Nanobody edits against a DUF1858 domain protein

The target is a DUF1858 domain-containing protein from Dysgonomonas.

Target sequence: MDTQLDINLQTKVAEMLDHYPQLEEVLLELSPSFAKLKNPILRKTIARVATLKQISEIARLNPGELISSLRKKANLCPANTNTEESHKFLPQPEWVNEEIVIETFDVCPILNEGKSPMKQIIEKSQSLKAEQILKIVTPFVPVPIIDILKAKEYKYWSKSNNNLIETYIIKE

Starting nanobody, numbered sequentially along the chain: QVQLVESGGGLVQPGGRLRLSCAASGFTFSLAFMQWYRQSPGTERELVAAINNDGLNTDYGDSVKGRFTISRDNAKTTVYLEMNSLKPEDTATYYCSAFVDWDIYWGRGTQVTVSS

Co-folded model of the target and the binder:
Amino acid sequence: MDTQLDINLQTKVAEMLDHYPQLEEVLLELSPSFAKLKNPILRKTIARVATLKQISEIARLNPGELISSLRKKANLCPANTNTEESHKFLPQPEWVNEEIVIETFDVCPILNEGKSPMKQIIEKSQSLKAEQILKIVTPFVPVPIIDILKAKEYKYWSKSNNNLIETYIIKE
Amino acid sequence: QVQLVESGGGLVQPGGRLRLSCAASGFTFSLAFMQWYRQSPGTERELVAAINNDGLNTDYGDSVKGRFTISRDNAKTTVYLEMNSLKPEDTATYYCSAFVDWDIYWGRGTQVTVSS
């Protein structure tokens, strides 16, 4: 897959299942009523206009547990449980260039195991050469990592993309 | 008891327009997903349009996309189908449908005939 589809309460059921077919079994494990979506008529109609919020209400499921289970099976980062409105991202600096990104490090598997990605991010940052960028993907603004990078005189820039935070790191 | 009563069908020339209405009763309309289907003799019933319970998400059959618009008024418990640029191929019986609590209910249909 070239682009990940985010899974949140506004995601349409049919769009999710087209992108992540493996999630159909997760729905069935959460509630046997989802077996009704095997009906092609319901799949072609209801699933194309129903959001995950609406289907959780119809199936009498906790919407947070539904989203967490689906995101985990799809190998997405844990759902952001905080509001996002407190952080504003700076405009993209000129040094940010996708052509010199040598690695994109997705921390979601590590977080899903309940572990910290801190050591790996620092090690990967320290191995950067001049004019190389490390890109990390996190579910929230990685303030502790940013603080360490500032102290070590790295440059960084973050943006929001598909409900994830992408942080670009370059050595001065 | 669930009732779905379609109206607004009729005879129209190609390129014309019609507005179908479906009055609903006997269930909590604001929880129902509403649809329009159509069927010509000798064919299978096909989806024309669907709208979720709050009206924010819609979907259309490929042959009608861009020409038809589904909408709903939850205060009047009514769903609508605005049909523009009608073609002879749109000739069919149009059925209102409601999906609520994992069940599908059907109206008796209204005839739309597009004839040159």
């Amino acid at each position: 897959m070239d682009t990940q589809l985010d899974i949140n309460l506004q995601t349409k059921v049919a769009e999710m299942l087209d992108h992540y077919p493996q999630l159909e079994e997760v729905l069935l494990e959460l509630s046997p009523s989802f077996a009704k979506l095997k009906n092609p008529i319901l799949r072609k109609t209801i699933a194309r206009v129903a959001t995950l919020k609406q289907i959780s209400e119809i199936a009498r499921l906790n919407p947070g547990e539904l989203i967490s289970s689906l995101r985990k099976k799809a190998n997405l980062c844990p759902a952001n449980t905080n509001t996002e409105e407190s952080h504003k991202f700076l405009p993209q600096p000129e040094w940010v260039n996708e052509e010199i990104v040598i690695e994109t490090f997705d921390v979601c598997p590590i977080l899903n195991e309940g572990k910290s990605p801190m050591k790996q991010i620092i090690e990967k940052s320290q191995s950067l050469k001049a004019e190389q960028i490390l890109k990390i993907v996190t579910p929230f603004v990685p303030v502790p990592i940013i603080d360490i990078l500032k102290a070590k005189e790295y440059k960084y820039w973050s943006k929001s993309n598909n409900n994830l935070i992408e942080t670009y790191i370059i050595k001065e | 008891q669930v009732q779905l009563v379609e109206s607004g069908g009729g005879l129209v020339q190609p390129g014309g327009r019609l507005r179908l209405s479906c009055a609903a009763s006997g269930f909590t309309f604001s929880l129902a997903f509403m649809q329009w289907y159509r069927q010509s003799p000798g064919t299978e019933r096909e989806l024309v349009a669907a709208i979720n319970n709050d009206g924010l998400n819609t979907d259309y059959g490929d042959s009608v996309k861009g020409r038809f618009t589904i909408s709903r008024d939850n205060a009047k418990t009514t769903v609508y189908l605005e049909m523009n640029s009608l073609k002879p191929e749109d000739t069919a019986t149009y059925y209102c449908s409601a999906f609520v609590d994992w069940d599908i209910y059907w109206g008796r249909g209204t005839q739309v005939t597009v004839s040159s």

Every structure and binding outcome here comes from a computed prediction, not a measurement.

1. Would the N52D/N53V mutant bind the target more weakly than the starting design, or more strongly? More strongly, the prediction says. In CDR2, Asp52 keeps its predecessor's hydrogen bond to the target's Gln54, while Val53 gives one up. The binder's Asn57 trades a bond to the backbone of target Val49 for one to Lys12, and its Gln35 gains contact with Ile46. These shifts may explain the gain, and both edits carry forward.

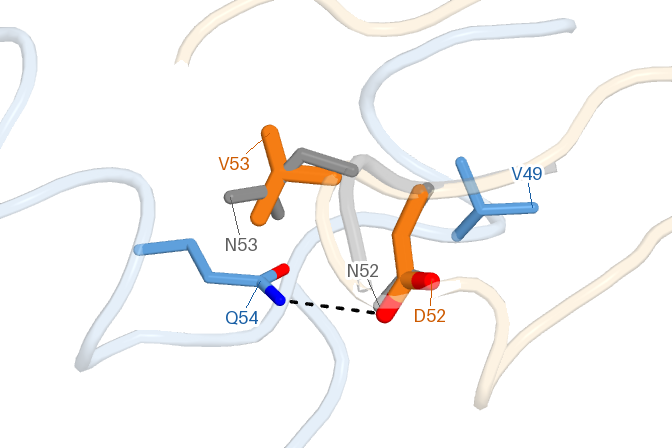
N52D/N53V beside target Val49 and Gln54, with old side chains gray, new ones orange and target residues blue. Here and below, any dashes link polar atoms that lie close in one sampled model; a bond that most other predictions lack is treated as absent in the text.

2. True or false: F33Y/F99V would cost the binder some of its binding. True, binding is predicted to fall. Tyr33 in CDR1 keeps most of phenylalanine's contacts and hydrogen-bonds to target Gln54, and Val99 in CDR3 still touches target Leu42 and Ile46. The binder loses its Asn57 bond to Lys12 and its framework Leu47 contact with Thr45. Either a hydroxyl or a smaller side chain could suit this greasy surface poorly.

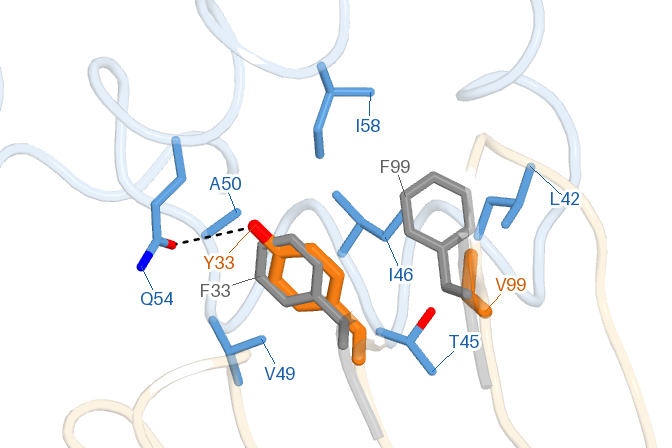
F33Y/F99V with target Leu42, Ile46, Val49, Gln54 and Ile58.

3. What's the verdict on D52S/V53N? Neutral: predicted binding is about unchanged. Ser52 only grazes target Val49 and Gln54, losing aspartate's hydrogen bond, but the binder's Asn53 and Asp54 now both bond to Gln54. That glutamine seems able to use different partners in this loop. The best design so far stays as it is.

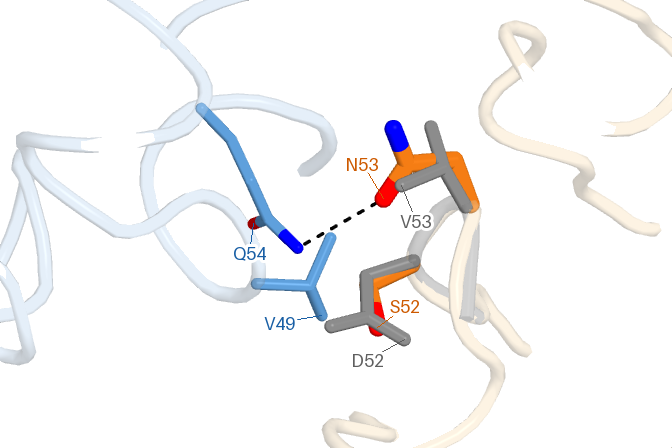
D52S/V53N beside target Val49 and Gln54.

4. Would D52H weaken binding or strengthen it? Weaken it, as modelled. Histidine rests against target Gln54 without aspartate's hydrogen bond or its Val49 contact. The binder's Asp59 gains a salt bridge to Lys12, but its Phe33 and Gln35 leave Ile46 and its Leu47 leaves Thr45. The larger ring probably nudges the binder off that helix.

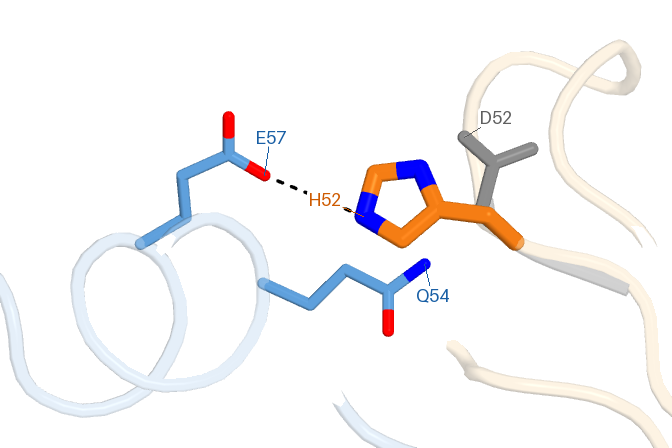
D52H near target Gln54 and Glu57, with the earlier binder overlaid on the new pose.

5. True or false: D52L/N57D would give up some binding. True, and the predicted loss is large. Leu52 touches target Gln54 but cannot hydrogen-bond through its side chain. Asp57, also in CDR2, bonds to Gln54 instead, abandoning Lys12 and Val49, and the binder's Phe33 loses Val49 too. Extra bulk at 52 and the new charge at 57 could each be responsible.

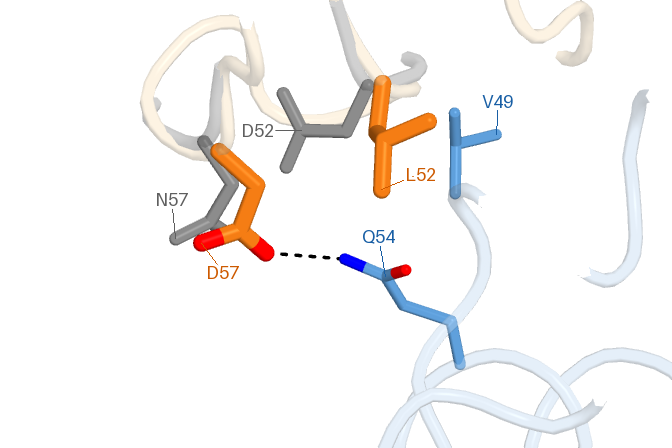
D52L/N57D near target Val49 and Gln54, with the earlier binder overlaid on the new pose.

6. How does F33W/D52S fare? Very unfavourably, with far weaker predicted binding. The mutant has no reliable pose, so its contacts cannot be read. Phe33 had nestled among the target's Ile46, Val49, Ala50, Gln54 and Ile58. Since Ser52 is tolerated in mutant 3, the likelier trouble is that tryptophan is too large for that space.

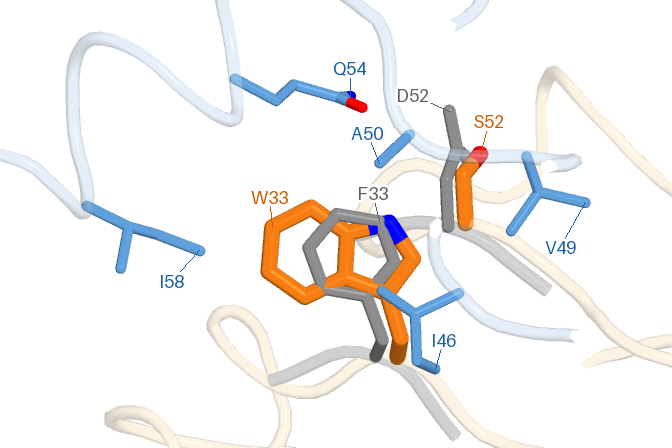
F33W/D52S with target Ile46, Val49, Ala50, Gln54 and Ile58.

7. Would the V53Y/D59G mutant bind more weakly than the best design so far, or more strongly? Much more weakly, by prediction. Tyr53 lies against target Gln54 and hydrogen-bonds to Glu57, doing more than valine did. But Gly59, further along CDR2, has no side chain to lay against target Arg48, and the binder's Asn57 loses its bond to Lys12. Those losses may outweigh the new contacts, though neither edit is tested alone.

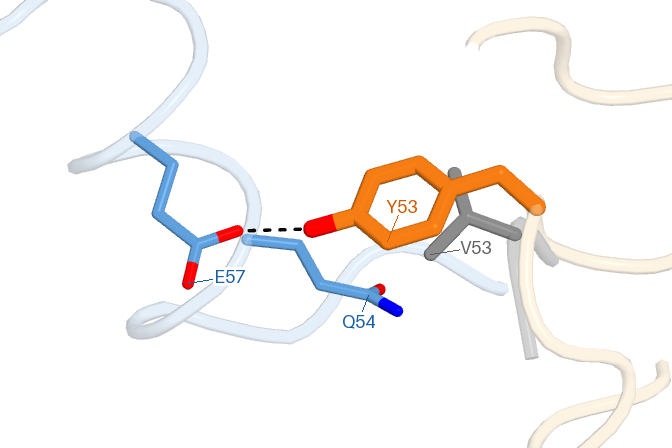
V53Y beside target Gln54 and Glu57.

8. True or false: D52S/N57T would cost some binding. True, the computed binding drops. As Ser52 gives up the hydrogen bond to target Gln54, the binder's Asp54 again supplies one. Thr57 still touches target Lys12 and Val49 but no longer bonds to the lysine. Threonine may be too short to reach as asparagine does, making it the likelier cause.

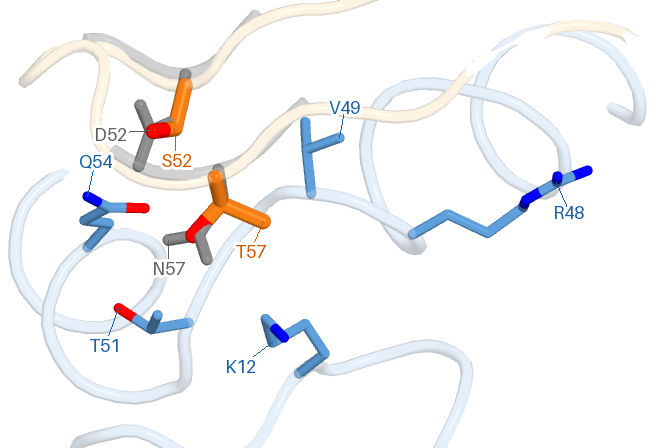
D52S/N57T with target Lys12, Val49 and Gln54.

9. What's the verdict on F33A/N57Q? Unfavourable: predicted binding is far weaker, and no dependable pose emerges. Alanine removes the ring that covered target Ile46, Val49 and Ile58, while glutamine lengthens the side chain that bonded to Lys12. An emptied hydrophobic contact is a plausible cause, but the two edits cannot be separated.

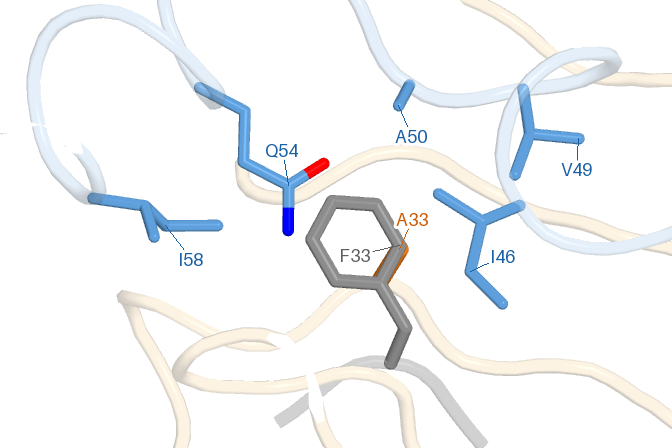
F33A with target Ile46, Val49, Ala50, Gln54 and Ile58.

10. Would F99K/W102E make binding weaker or stronger? Far weaker in the model, which cannot place the binder with confidence. In CDR3, Phe99 had covered target Leu42 and Ile46, and Trp102 had spanned Ser33, Phe34, Lys36, Ile55, Ile58 and Ala59. Charged side chains are costly to bury, so they probably make poor substitutes on this largely nonpolar surface.

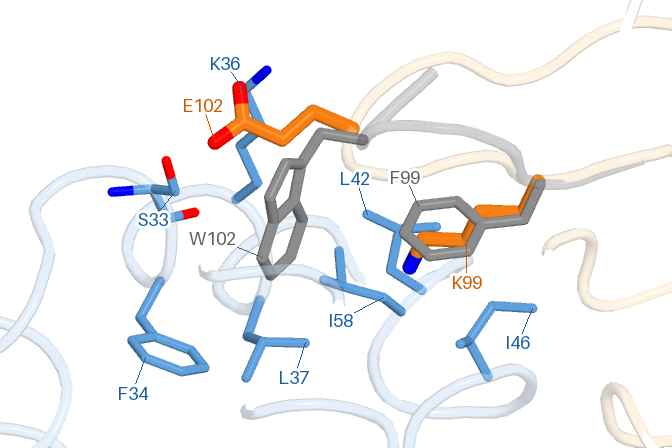
F99K/W102E laid onto the earlier pose, with target Phe34, Leu42, Ile46 and Ile58.

11. True or false: D59L would cost the binder some of its binding. False; it is predicted to gain. Leucine lies against target Arg48 as aspartate did, while the binder's Asp52 and Asn57 lose contact with Val49. The contacts alone do not explain the improvement, though leucine may suit the nonpolar stretch of the arginine side chain. Leu59 joins the best design so far.

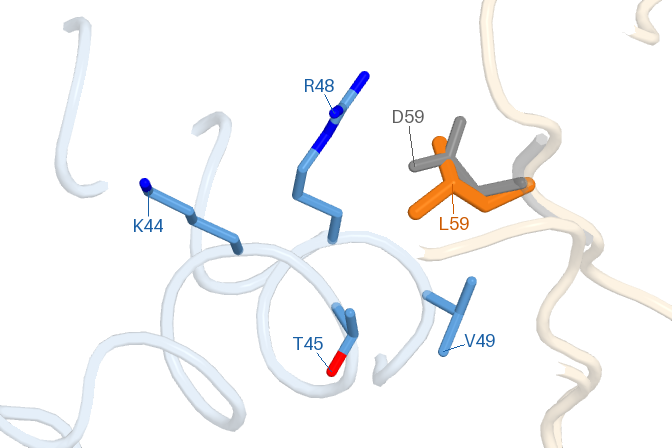
D59L with target Lys44, Thr45, Arg48 and Val49.

12. What about D52F? Unfavourable, with a steep fall in predicted binding and no trustworthy pose. The edit replaces the aspartate that hydrogen-bonds to target Gln54 with a large nonpolar ring. Since serine can do without that bond, crowding is the better explanation, as with histidine.

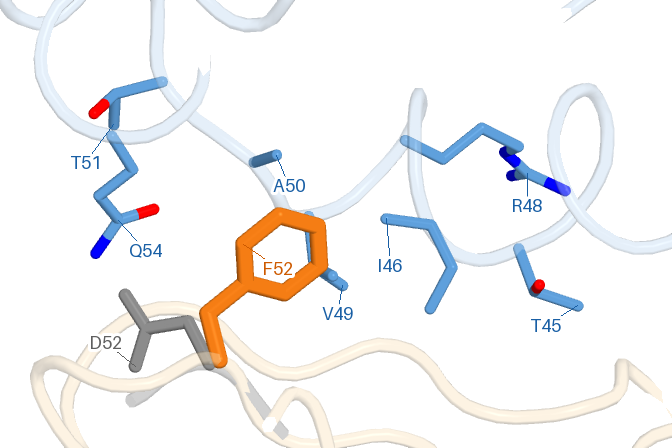
D52F laid onto the earlier pose, with target Val49, Ala50, Thr51 and Gln54.

13. Would the L59R mutant bind more weakly or more strongly? Far more weakly, according to the prediction. Arg59 still lies against target Arg48, but now brings two positive charges close together. Repulsion is the likely cause, since both neutral leucine and negative aspartate do better here.

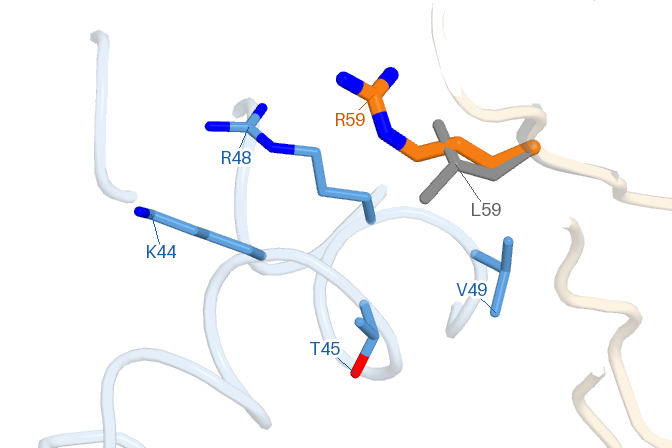
L59R with target Lys44, Thr45, Arg48 and Val49.

14. True or false: Q35V/D52S would sacrifice some binding. False; modelled binding improves. Val35 in CDR1 only brushes target Ile46, where glutamine made fuller contact, and Ser52 sits lightly by Val49 and Gln54. The binder's Asp54 takes over the hydrogen bond to Gln54, and its Asn57 regains Val49. Smaller side chains may let the surfaces settle together, though neither edit can claim the credit alone. Both carry forward.

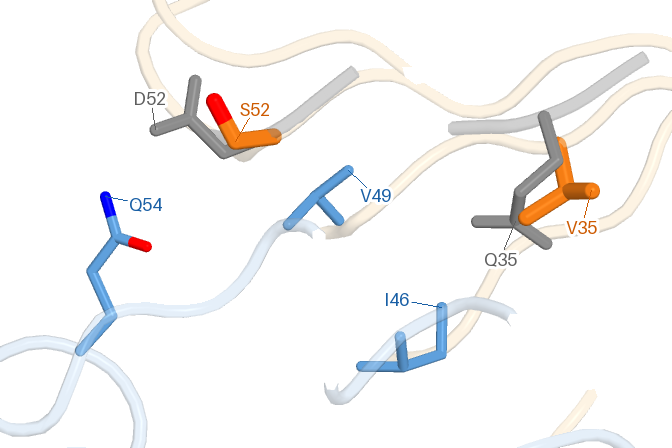
Q35V/D52S with target Ile46, Val49 and Gln54.

15. What's the verdict on S52I/W102K? Unfavourable: predicted binding falls sharply, and the binder adopts a different pose. Trp102 had made broad contacts, plus hydrogen bonds involving backbone atoms with target Lys36 and Ile58. Lys102 offers only a backbone bond to Asn39, while Ile52 moves onto target Ile58. Losing the aromatic anchor and enlarging position 52 could both contribute.

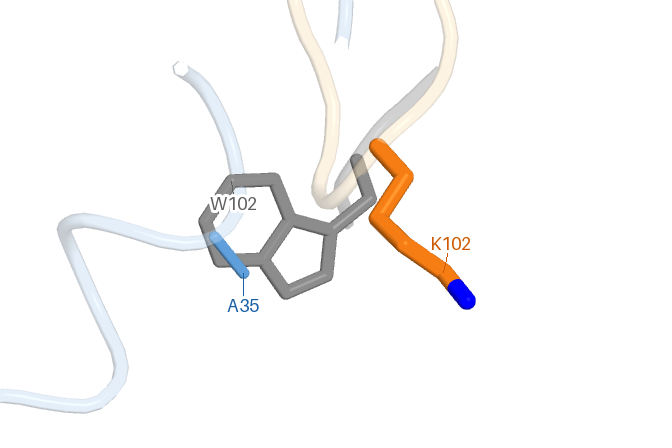
W102K near target Ala35, with the earlier binder overlaid on the new pose.

16. Would D54A leave binding weaker or stronger? Much weaker, as computed. The binder's Asp54 in CDR2 had hydrogen-bonded to target Gln54, whereas alanine makes no lasting contact. The binder's Phe33 also loses Ile58, and its Trp102 loses Ala59. With serine at 52 and valine at 53, Asp54 appears to be the loop's remaining polar hold on that glutamine.

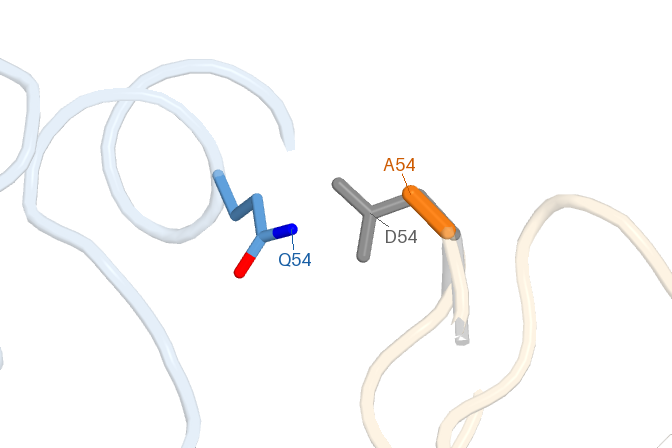
D54A beside target Gln54.

17. True or false: F33L would cost the binder some binding. True, and a great deal of it in the prediction. Leucine keeps target Ile46, Val49 and Ala50 but misses Gln54 and Ile58. The binder's Trp102 shifts too, gaining Leu37 while losing Ile55 and Ala59. Being hydrophobic seems insufficient here; phenylalanine's size and flat shape probably let it bridge the two helices.

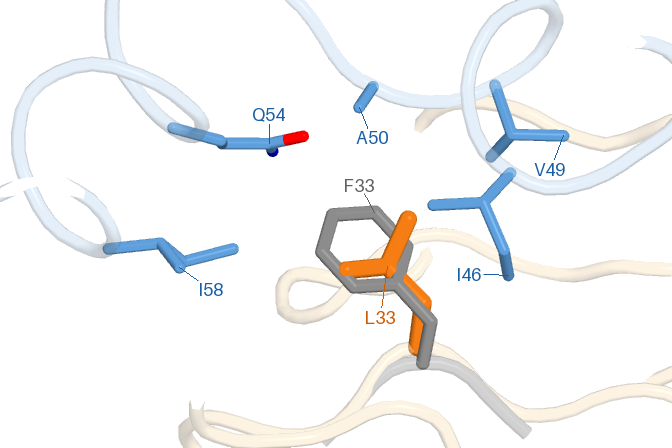
F33L with target Ile46, Val49, Ala50, Gln54 and Ile58.

18. How does V35Q/L59D fare? Unfavourably, with weaker predicted binding. Both starting residues return: Gln35 presses on target Ile46 again, and Asp59 forms a salt bridge with Arg48 but lacks leucine's contact with Thr45. Even with that salt bridge, the polar pair seems to suit this surface less well, consistent with mutant 11.

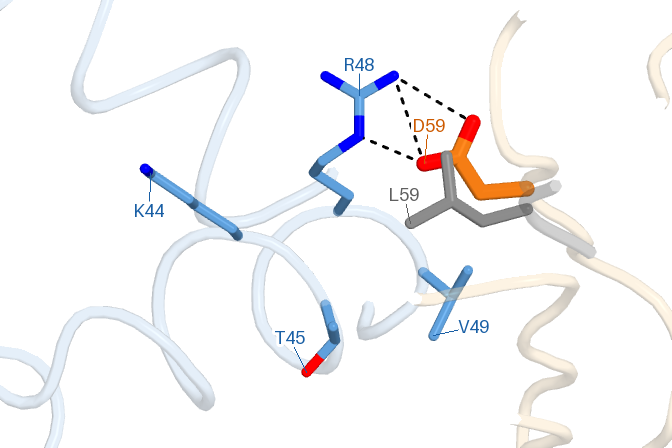
L59D with target Lys44, Thr45, Arg48 and Val49.

The best design overall is mutant 14, which differs from the start by Q35V/N52S/N53V/D59L. Its predicted binding is far better than the starting design's, and its modelled interface is moderately confident.

Final sequence: QVQLVESGGGLVQPGGRLRLSCAASGFTFSLAFMVWYRQSPGTERELVAAISVDGLNTLYGDSVKGRFTISRDNAKTTVYLEMNSLKPEDTATYYCSAFVDWDIYWGRGTQVTVSS

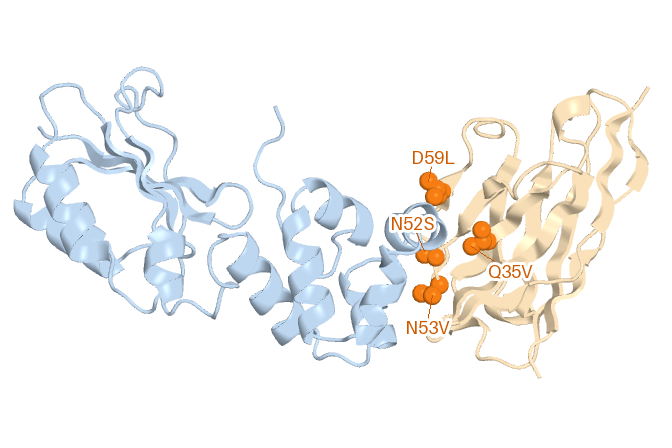
The final complex, with the target pale blue, the binder pale orange and side chains that differ from the start as orange spheres.

The predictions favor a binder that covers the target's nonpolar helical surface with well-fitted aromatic rings. Binder position 33 wants phenylalanine, reaching from Ile46 and Val49 to Ile58. Trp102 covers the patch around Phe34, Ile55 and Ile58, and Phe99 covers Leu42 and Ile46, although these two are only ever changed alongside other edits. In the final model, the binder's Leu47 and Ile104 extend this cover, and its Asp101 forms a salt bridge with target Arg60.

Around that core, the predictions favor a hydrogen-bond partner for target Gln54, here the binder's Asp54, and another for Lys12, here Asn57. Position 52 does best small and polar, and position 59 with leucine against Thr45 and Arg48. Valines at 35 and 53 belong to improved designs, without separate evidence for either. The things to avoid are bulk at 52, resizing the ring at 33, charges in place of the CDR3 aromatics, a positive charge facing Arg48, and leaving Gln54 without a partner.